A proline sits in a loop on the surface of folylpolyglutamate synthase/dihydrofolate synthase from Pseudomonas, and this is where our nanobody is modelled to dock. Every structure and every effect on binding that follows is computed, and none is measured.

Here is the target, possibly one domain of the enzyme: MRWHGKQLNLLLDVGHNPHAAHFLQRRLARRPVSGKRFAVFGLLNDKDLDGVVAHLAPVIADWAVAPLSTSRSRPAEDLHSALQNLGARVTSYQSVAQALDAQCAHATPDDEILLFGSFYCVAEALEWLARHTDEEAANGFAG

And here is the starting nanobody: EVQLVESGGGVVQPGGSLRLSCVASRISFDFFQMAWYRQTPGNQRDWLATIMSNGTALYADSVKGRFTVSRDNAKNTVYLQMNSLRPEDTALYYCRDEIRGYWGQGTLVTVSS

The predicted pose of the binder on its target:
Amino acid sequence: MRWHGKQLNLLLDVGHNPHAAHFLQRRLARRPVSGKRFAVFGLLNDKDLDGVVAHLAPVIADWAVAPLSTSRSRPAEDLHSALQNLGARVTSYQSVAQALDAQCAHATPDDEILLFGSFYCVAEALEWLARHTDEEAANGFAG
Amino acid sequence: EVQLVESGGGVVQPGGSLRLSCVASRISFDFFQMAWYRQTPGNQRDWLATIMSNGTALYADSVKGRFTVSRDNAKNTVYLQMNSLRPEDTALYYCRDEIRGYWGQGTLVTVSS
Repeated sequence: MRWHGKQLNLLLDVGHNPHAAHFLQRRLARRPVSGKRFAVFGLLNDKDLDGVVAHLAPVIADWAVAPLSTSRSRPAEDLHSALQNLGARVTSYQSVAQALDAQCAHATPDDEILLFGSFYCVAEALEWLARHTDEEAANGFAG
Repeated sequence: EVQLVESGGGVVQPGGSLRLSCVASRISFDFFQMAWYRQTPGNQRDWLATIMSNGTALYADSVKGRFTVSRDNAKNTVYLQMNSLRPEDTALYYCRDEIRGYWGQGTLVTVSS
């Protein structure tokens, strides 16, 4: 995707439990990137937060966490605390869209942004992508 | 430029021990996550262990209890202590700076009688 003239790599995954996080971690380790991996993360309140983050934190450089646009969302404060307790770099945002903007702002084309944790998280990312594509077209973006 | 150089690989008998080192050049003292991976020919790389910014060590199930990751920040060095080695531990071992995305060149470990 392009973001303000920068070519960026975004990976969307609906994984939300420790088994899915484990398989994702192994897939990421098998497909190396030359730069870093950043995460955008939101989770429903009934999921095993500690199990999910324990599998992925070892392979993620920086986390951007946000509440999901649903009453079932786990609070961003819980996401932040779990990651901070593991020693991960983490910042909280008020929305998935704000978390995506933040990670895109400091990522380079050698980096990969992983967005995961729920179908709701992916749906918000797809809506964000649609709005961003419209902005790029309005600014004469060619990609 | 950042370079990661692994050393300490070699040939060892089953049940033996080795200590791998990964020395970093030009990494500042704010590197937080360093990891060890291994790879056999024709197979995908496997994550083994990571040492987190707060010193928390995380391990793959296949090596828990046998391998220990540690760090000496004054020497810009990460270690992998490997005990109770088995023939299936034979592999090329890599360290990685998970924060900056850099890989070392690898050091070969052969476990054979």

We number each chain sequentially, without an antibody scheme, which makes that proline the target's Pro58. Each step mutates the nanobody's best design so far, the baseline.

We begin with Phe32 to Tyr in CDR1 and Met52 to Phe in CDR2, and the prediction is essentially unchanged. Phe32 only grazes the target's Arg89, whereas tyrosine packs against it and hydrogen-bonds to Lys36. Phe52 reaches the target's Pro58 but gives up Ala88. The pose also shifts, and framework residues Gln44 and Trp47 lose their packing, perhaps cancelling the new contacts. We keep the starting design.

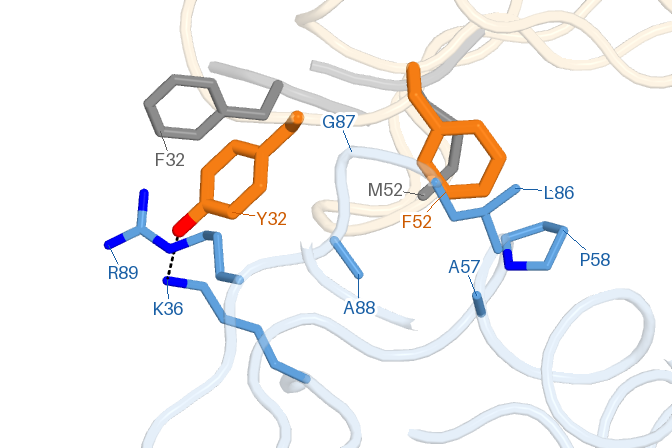
Met52 to Phe and Phe32 to Tyr near the target's Lys36, Pro58 and Arg89, with old side chains gray, new ones orange and target residues blue. Throughout, dashed lines are the polar contacts of just the one model drawn; the description keeps to bonds found in a majority of the models.

Next, Thr50 to Val in CDR2 gives a large predicted loss. Threonine rests against the target's Pro58, and with valine the nanobody has no reliable placement. The two side chains are nearly the same shape, so the hydroxyl probably matters.

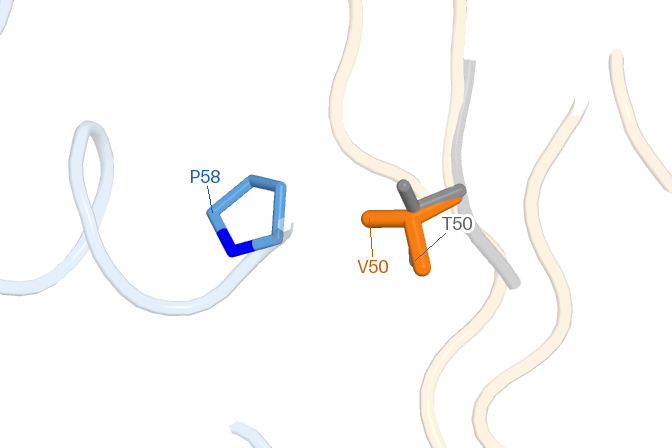
Thr50 to Val beside the target's Pro58.

Gln33 to Gly, in CDR1, is strongly disfavored by the calculation. The glutamine hydrogen-bonds to the backbone of the target's Ala57 and Ile60. Glycine has no side chain to do that, which may be why no dependable pose emerges.

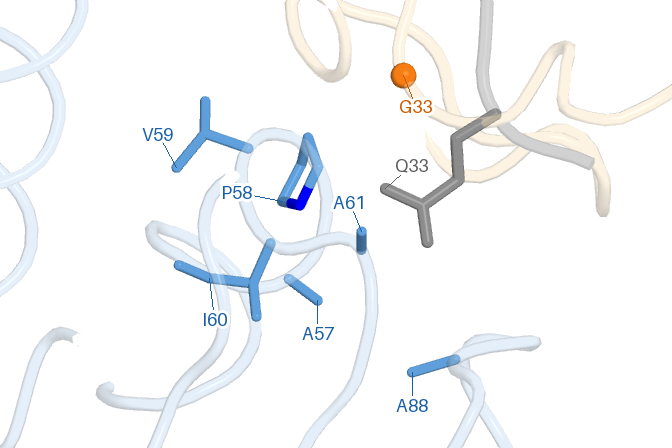
Gln33 to Gly near the target's Ala57 and Ile60.

Pairing Thr50 to Ile with Asn54 to His ranks far worse. Isoleucine removes the hydroxyl beside the target's Pro58, while histidine replaces a CDR2 amide that hydrogen-bonds to the backbone of the target's Asn85 and touches Gly87. The pose becomes uncertain, and either mutation could be responsible.

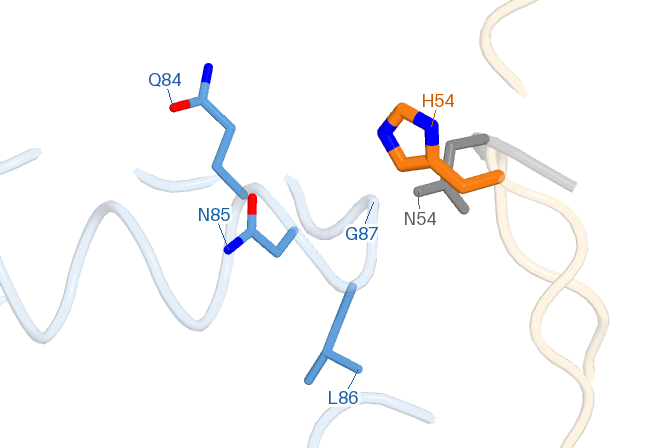
Asn54 to His near the target's Asn85 and Gly87.

Now take Phe32 to Tyr with Gly101 to Glu in CDR3. The pair comes out far behind in the prediction, without a convincing pose. Gly101 skims the target's Ser34, Gly35 and Lys36, where glutamate may not fit. Tyr32 was tolerated earlier, so suspicion falls on the glutamate, though this step does not isolate it.

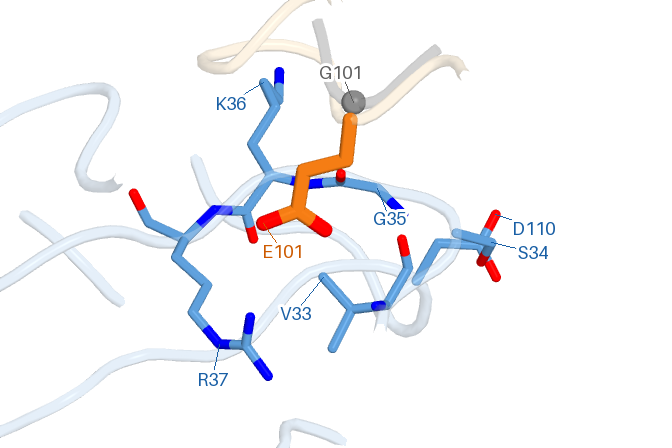
Gly101 to Glu, laid onto the baseline pose, near the target's Ser34, Gly35 and Lys36.

Ser28 to Thr, in CDR1, ranks about level. Neither residue makes lasting contact with the target, so the extra methyl presumably has little to act on. We stay with serine.

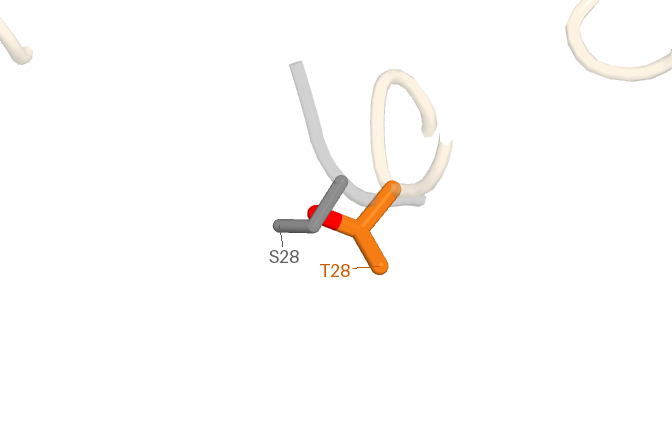
Ser28 to Thr, with the old nanobody laid onto the new pose and no target residue close enough to draw.

Thr50 to Met is predicted to destabilize the complex severely. A long, flexible side chain replaces the compact one against the target's Pro58, and the docking becomes unreliable. Like valine and isoleucine, methionine lacks a hydroxyl, so hydrophobic packing alone seems insufficient here.

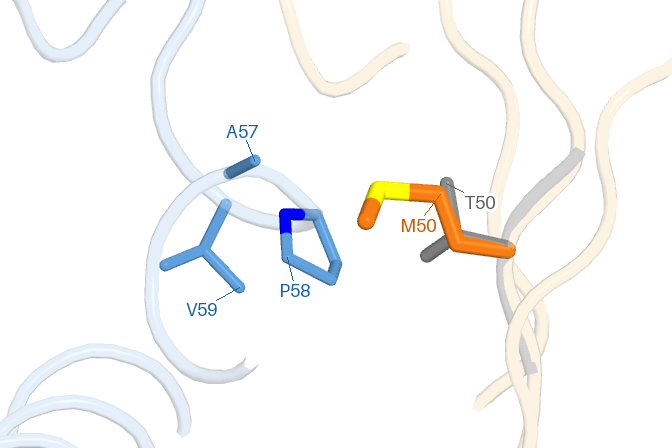
Thr50 to Met, laid onto the baseline pose, beside the target's Ala57, Pro58 and Val59.

Met52 to Phe together with Ala57 to Thr, both in the nanobody's CDR2, yields a predicted gain. The ring keeps methionine's contacts with the target's Ala57, Leu86, Gly87 and Ala88 and adds Pro58, a largely nonpolar patch that should suit an aromatic face. Thr57, like the alanine before it, has no persistent target contact.

Elsewhere, the nanobody's Arg45 forms a backbone-to-backbone hydrogen bond with the target's Arg30, Thr56 bonds to the backbone of the target's Leu86, and Leu58 reaches the target's Ala54. The nanobody's Arg96 loses its bond to the target's Val33. It is tempting to credit the ring, but neither mutation is tested alone. Both enter the baseline.

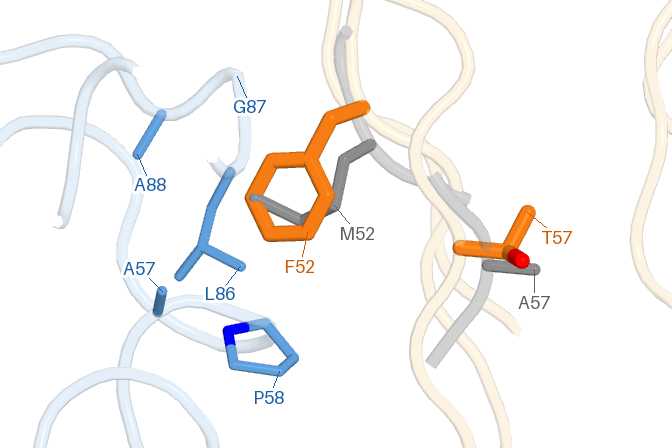
Met52 to Phe and Ala57 to Thr in the nanobody, with the target's Ala57, Pro58, Leu86, Gly87 and Ala88.

Leu58 to Asp in CDR2, with Arg100 to Gln in CDR3, brings a steep predicted loss and no trustworthy pose. The leucine lies against the target's Ala54 and Pro58, while the arginine only brushes Lys36. Placing a charge on that nonpolar surface is the likelier problem, although the mutations arrive together.

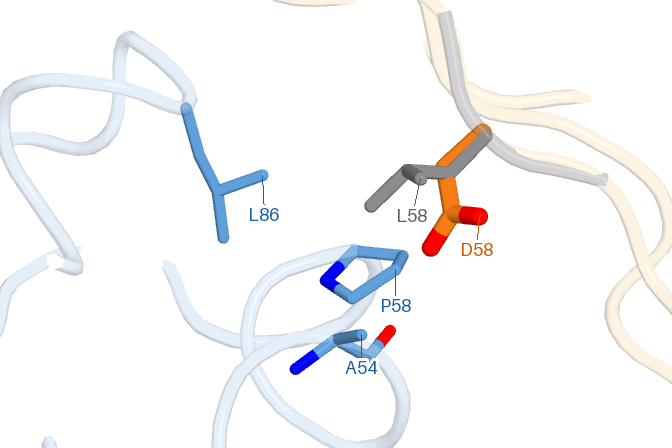
Leu58 to Asp, laid onto the baseline pose, near the target's Ala54, Pro58 and Leu86.

The calculation heavily disfavors Gln33 to Lys. In this baseline, glutamine hydrogen-bonds to the backbone of the target's Ala57, Pro58 and Ile60, and with lysine the pose is unresolved. An amide can both donate and accept hydrogen bonds, while lysine only donates and brings a charge. Together with the glycine result, this suggests the amide itself matters.

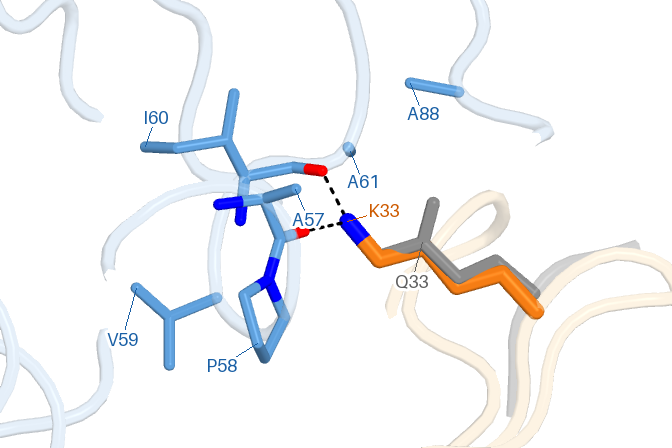
Gln33 to Lys near the target's Ala57, Pro58 and Ile60.

With Phe52 to Leu and Ile99 to Ala, the design ranks much worse and has no settled pose. Phe52 spans the target's Pro58 and Leu86 loops, and Ile99 in CDR3 meets the target's Ala61 and Arg89. Both mutations shrink a hydrophobic side chain, so lost packing is plausible, but we cannot divide the blame.

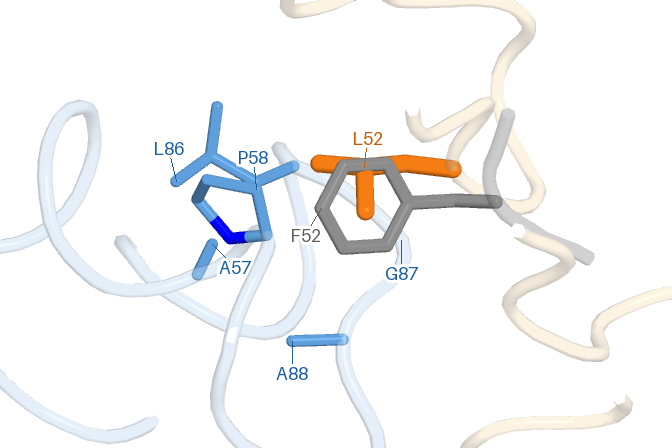
Phe52 to Leu near the target's Ala57, Pro58, Leu86, Gly87 and Ala88.

Ser53 to Arg, in CDR2, comes out ahead in the prediction. Serine hydrogen-bonds to the backbone of the target's Gly87; arginine gives that up and packs against Gly87 and Arg89. Despite their like charges, arginines can stack their flat ends, so the broader contact may outweigh the lost bond. Arg53 joins the baseline.

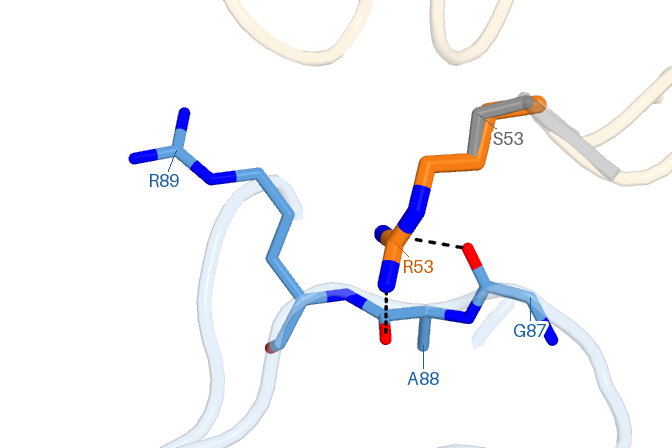
Ser53 to Arg beside the target's Gly87, Ala88 and Arg89.

Thr50 to Glu plus Arg53 to Trp is predicted to destabilize the complex greatly, and no clear pose remains. Here Thr50 both packs against the target's Pro58 and hydrogen-bonds to its backbone, a bond that a charged glutamate could not donate. Tryptophan also replaces arginine against the target's Gly87 and Arg89, but given the history of position 50, we cannot judge it separately.

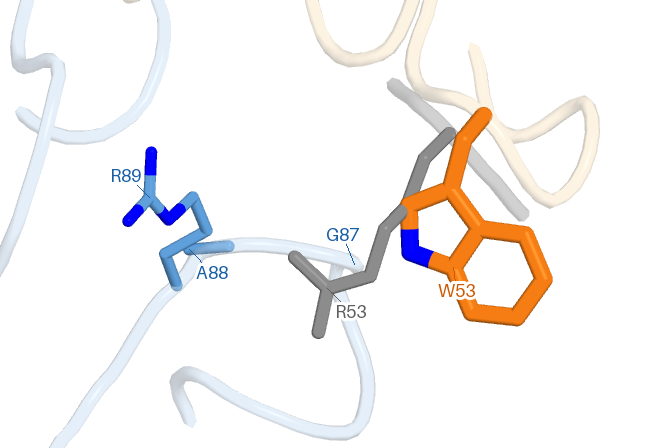
Arg53 to Trp, laid onto the baseline pose, beside the target's Gly87, Ala88 and Arg89.

Arg53 to Lys with Gly101 to Ala leaves the ranking about where it is. Lysine fails to hold arginine's contacts, while alanine turns a glancing touch into packing on the target's Gly35 and Lys36. Other contacts trade off: the nanobody's Phe32 gains the target's Arg89, for example, and Phe52 loses the target's Pro58. These effects may cancel, and the baseline stands.

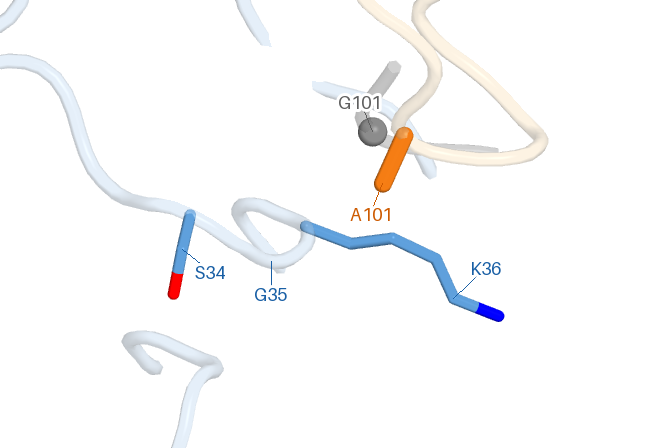
Gly101 to Ala beside the target's Ser34, Gly35 and Lys36.

For Thr56 to Asn, in CDR2, the calculation shows no real preference. Asparagine keeps the packing on the target's Leu86 and adds hydrogen bonds to the backbone of Asn85 and Leu86. Those bonds may merely replace ones to water. We keep threonine.

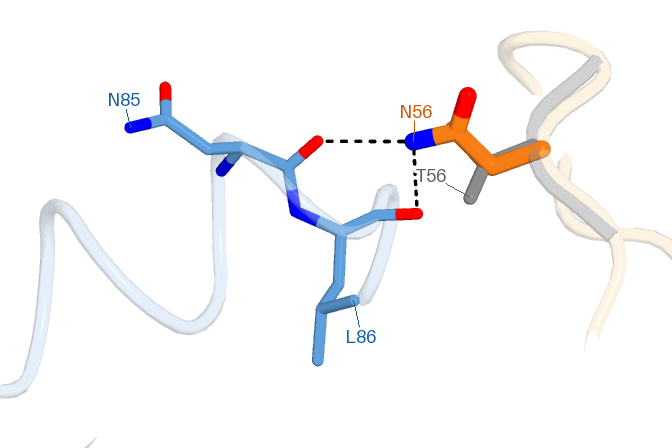
Thr56 to Asn beside the target's Asn85 and Leu86.

Gly101 to Lys falls far behind in the prediction, with no credible pose. Glycine lies lightly along the target's Ser34 to Lys36. Alanine was tolerated there, while variants carrying long side chains of either charge are strongly disfavored, which suggests limited room.

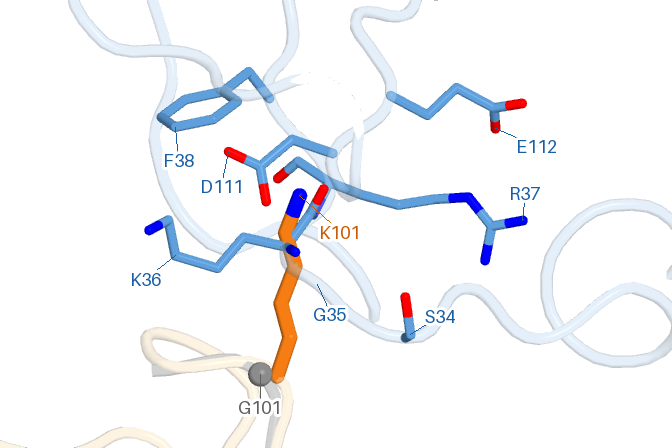
Gly101 to Lys, laid onto the baseline pose, near the target's Ser34, Gly35, Lys36 and Arg37.

Leu58 to Pro ranks worse. The new proline still touches the target's Pro58 but no longer reaches Ala54, and the nanobody's Asn54 loses its packing on the target's Gly87. Shorter reach and a constrained backbone could both contribute, and leucine stays.

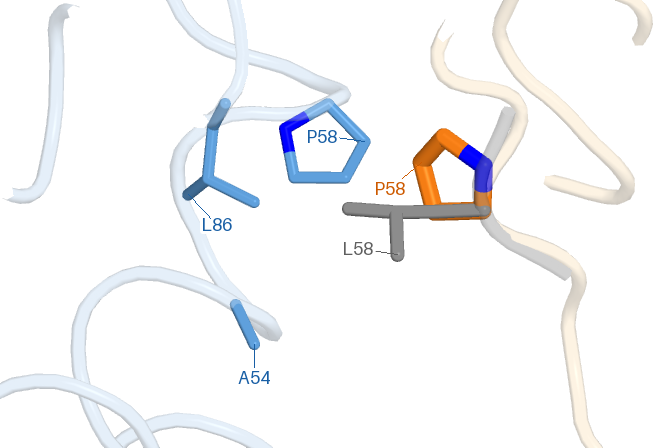
Leu58 to Pro in the nanobody, near the target's Ala54, Pro58 and Leu86.

The best design overall carries Met52 to Phe, Ser53 to Arg and Ala57 to Thr. It ranks far better than the start, with a confidently predicted interface.

Here is its sequence: EVQLVESGGGVVQPGGSLRLSCVASRISFDFFQMAWYRQTPGNQRDWLATIFRNGTTLYADSVKGRFTVSRDNAKNTVYLQMNSLRPEDTALYYCRDEIRGYWGQGTLVTVSS

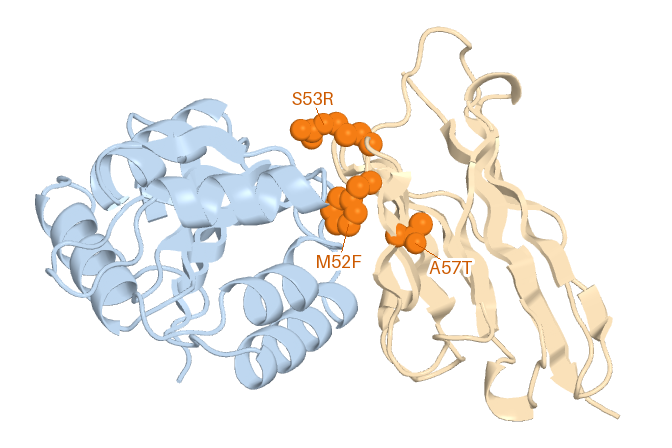
The final complex, with the target pale blue, the nanobody pale orange and side chains that differ from the start as orange spheres.

So what does this target want? The predictions favor a nanobody that surrounds the target's Pro58 and hydrogen-bonds to the nearby backbone, using Gln33's amide and Thr50's small hydroxyl-bearing side chain. They favor hydrophobic cover from Leu58 and probably Phe52, with Arg53 reaching to the target's Arg89.

The modelled interface also uses the nanobody's Asn54 and Ile99, neither tested alone. Its framework contributes too, with Trp47 on the target's Pro58 and Asp46 in a salt bridge to the target's Arg30.

On the nanobody, the predictions argue against replacing Gln33 or Thr50, putting proline or probably a charge at position 58, or placing a long side chain at position 101. Extra hydrogen bonds at position 56 bring no predicted gain.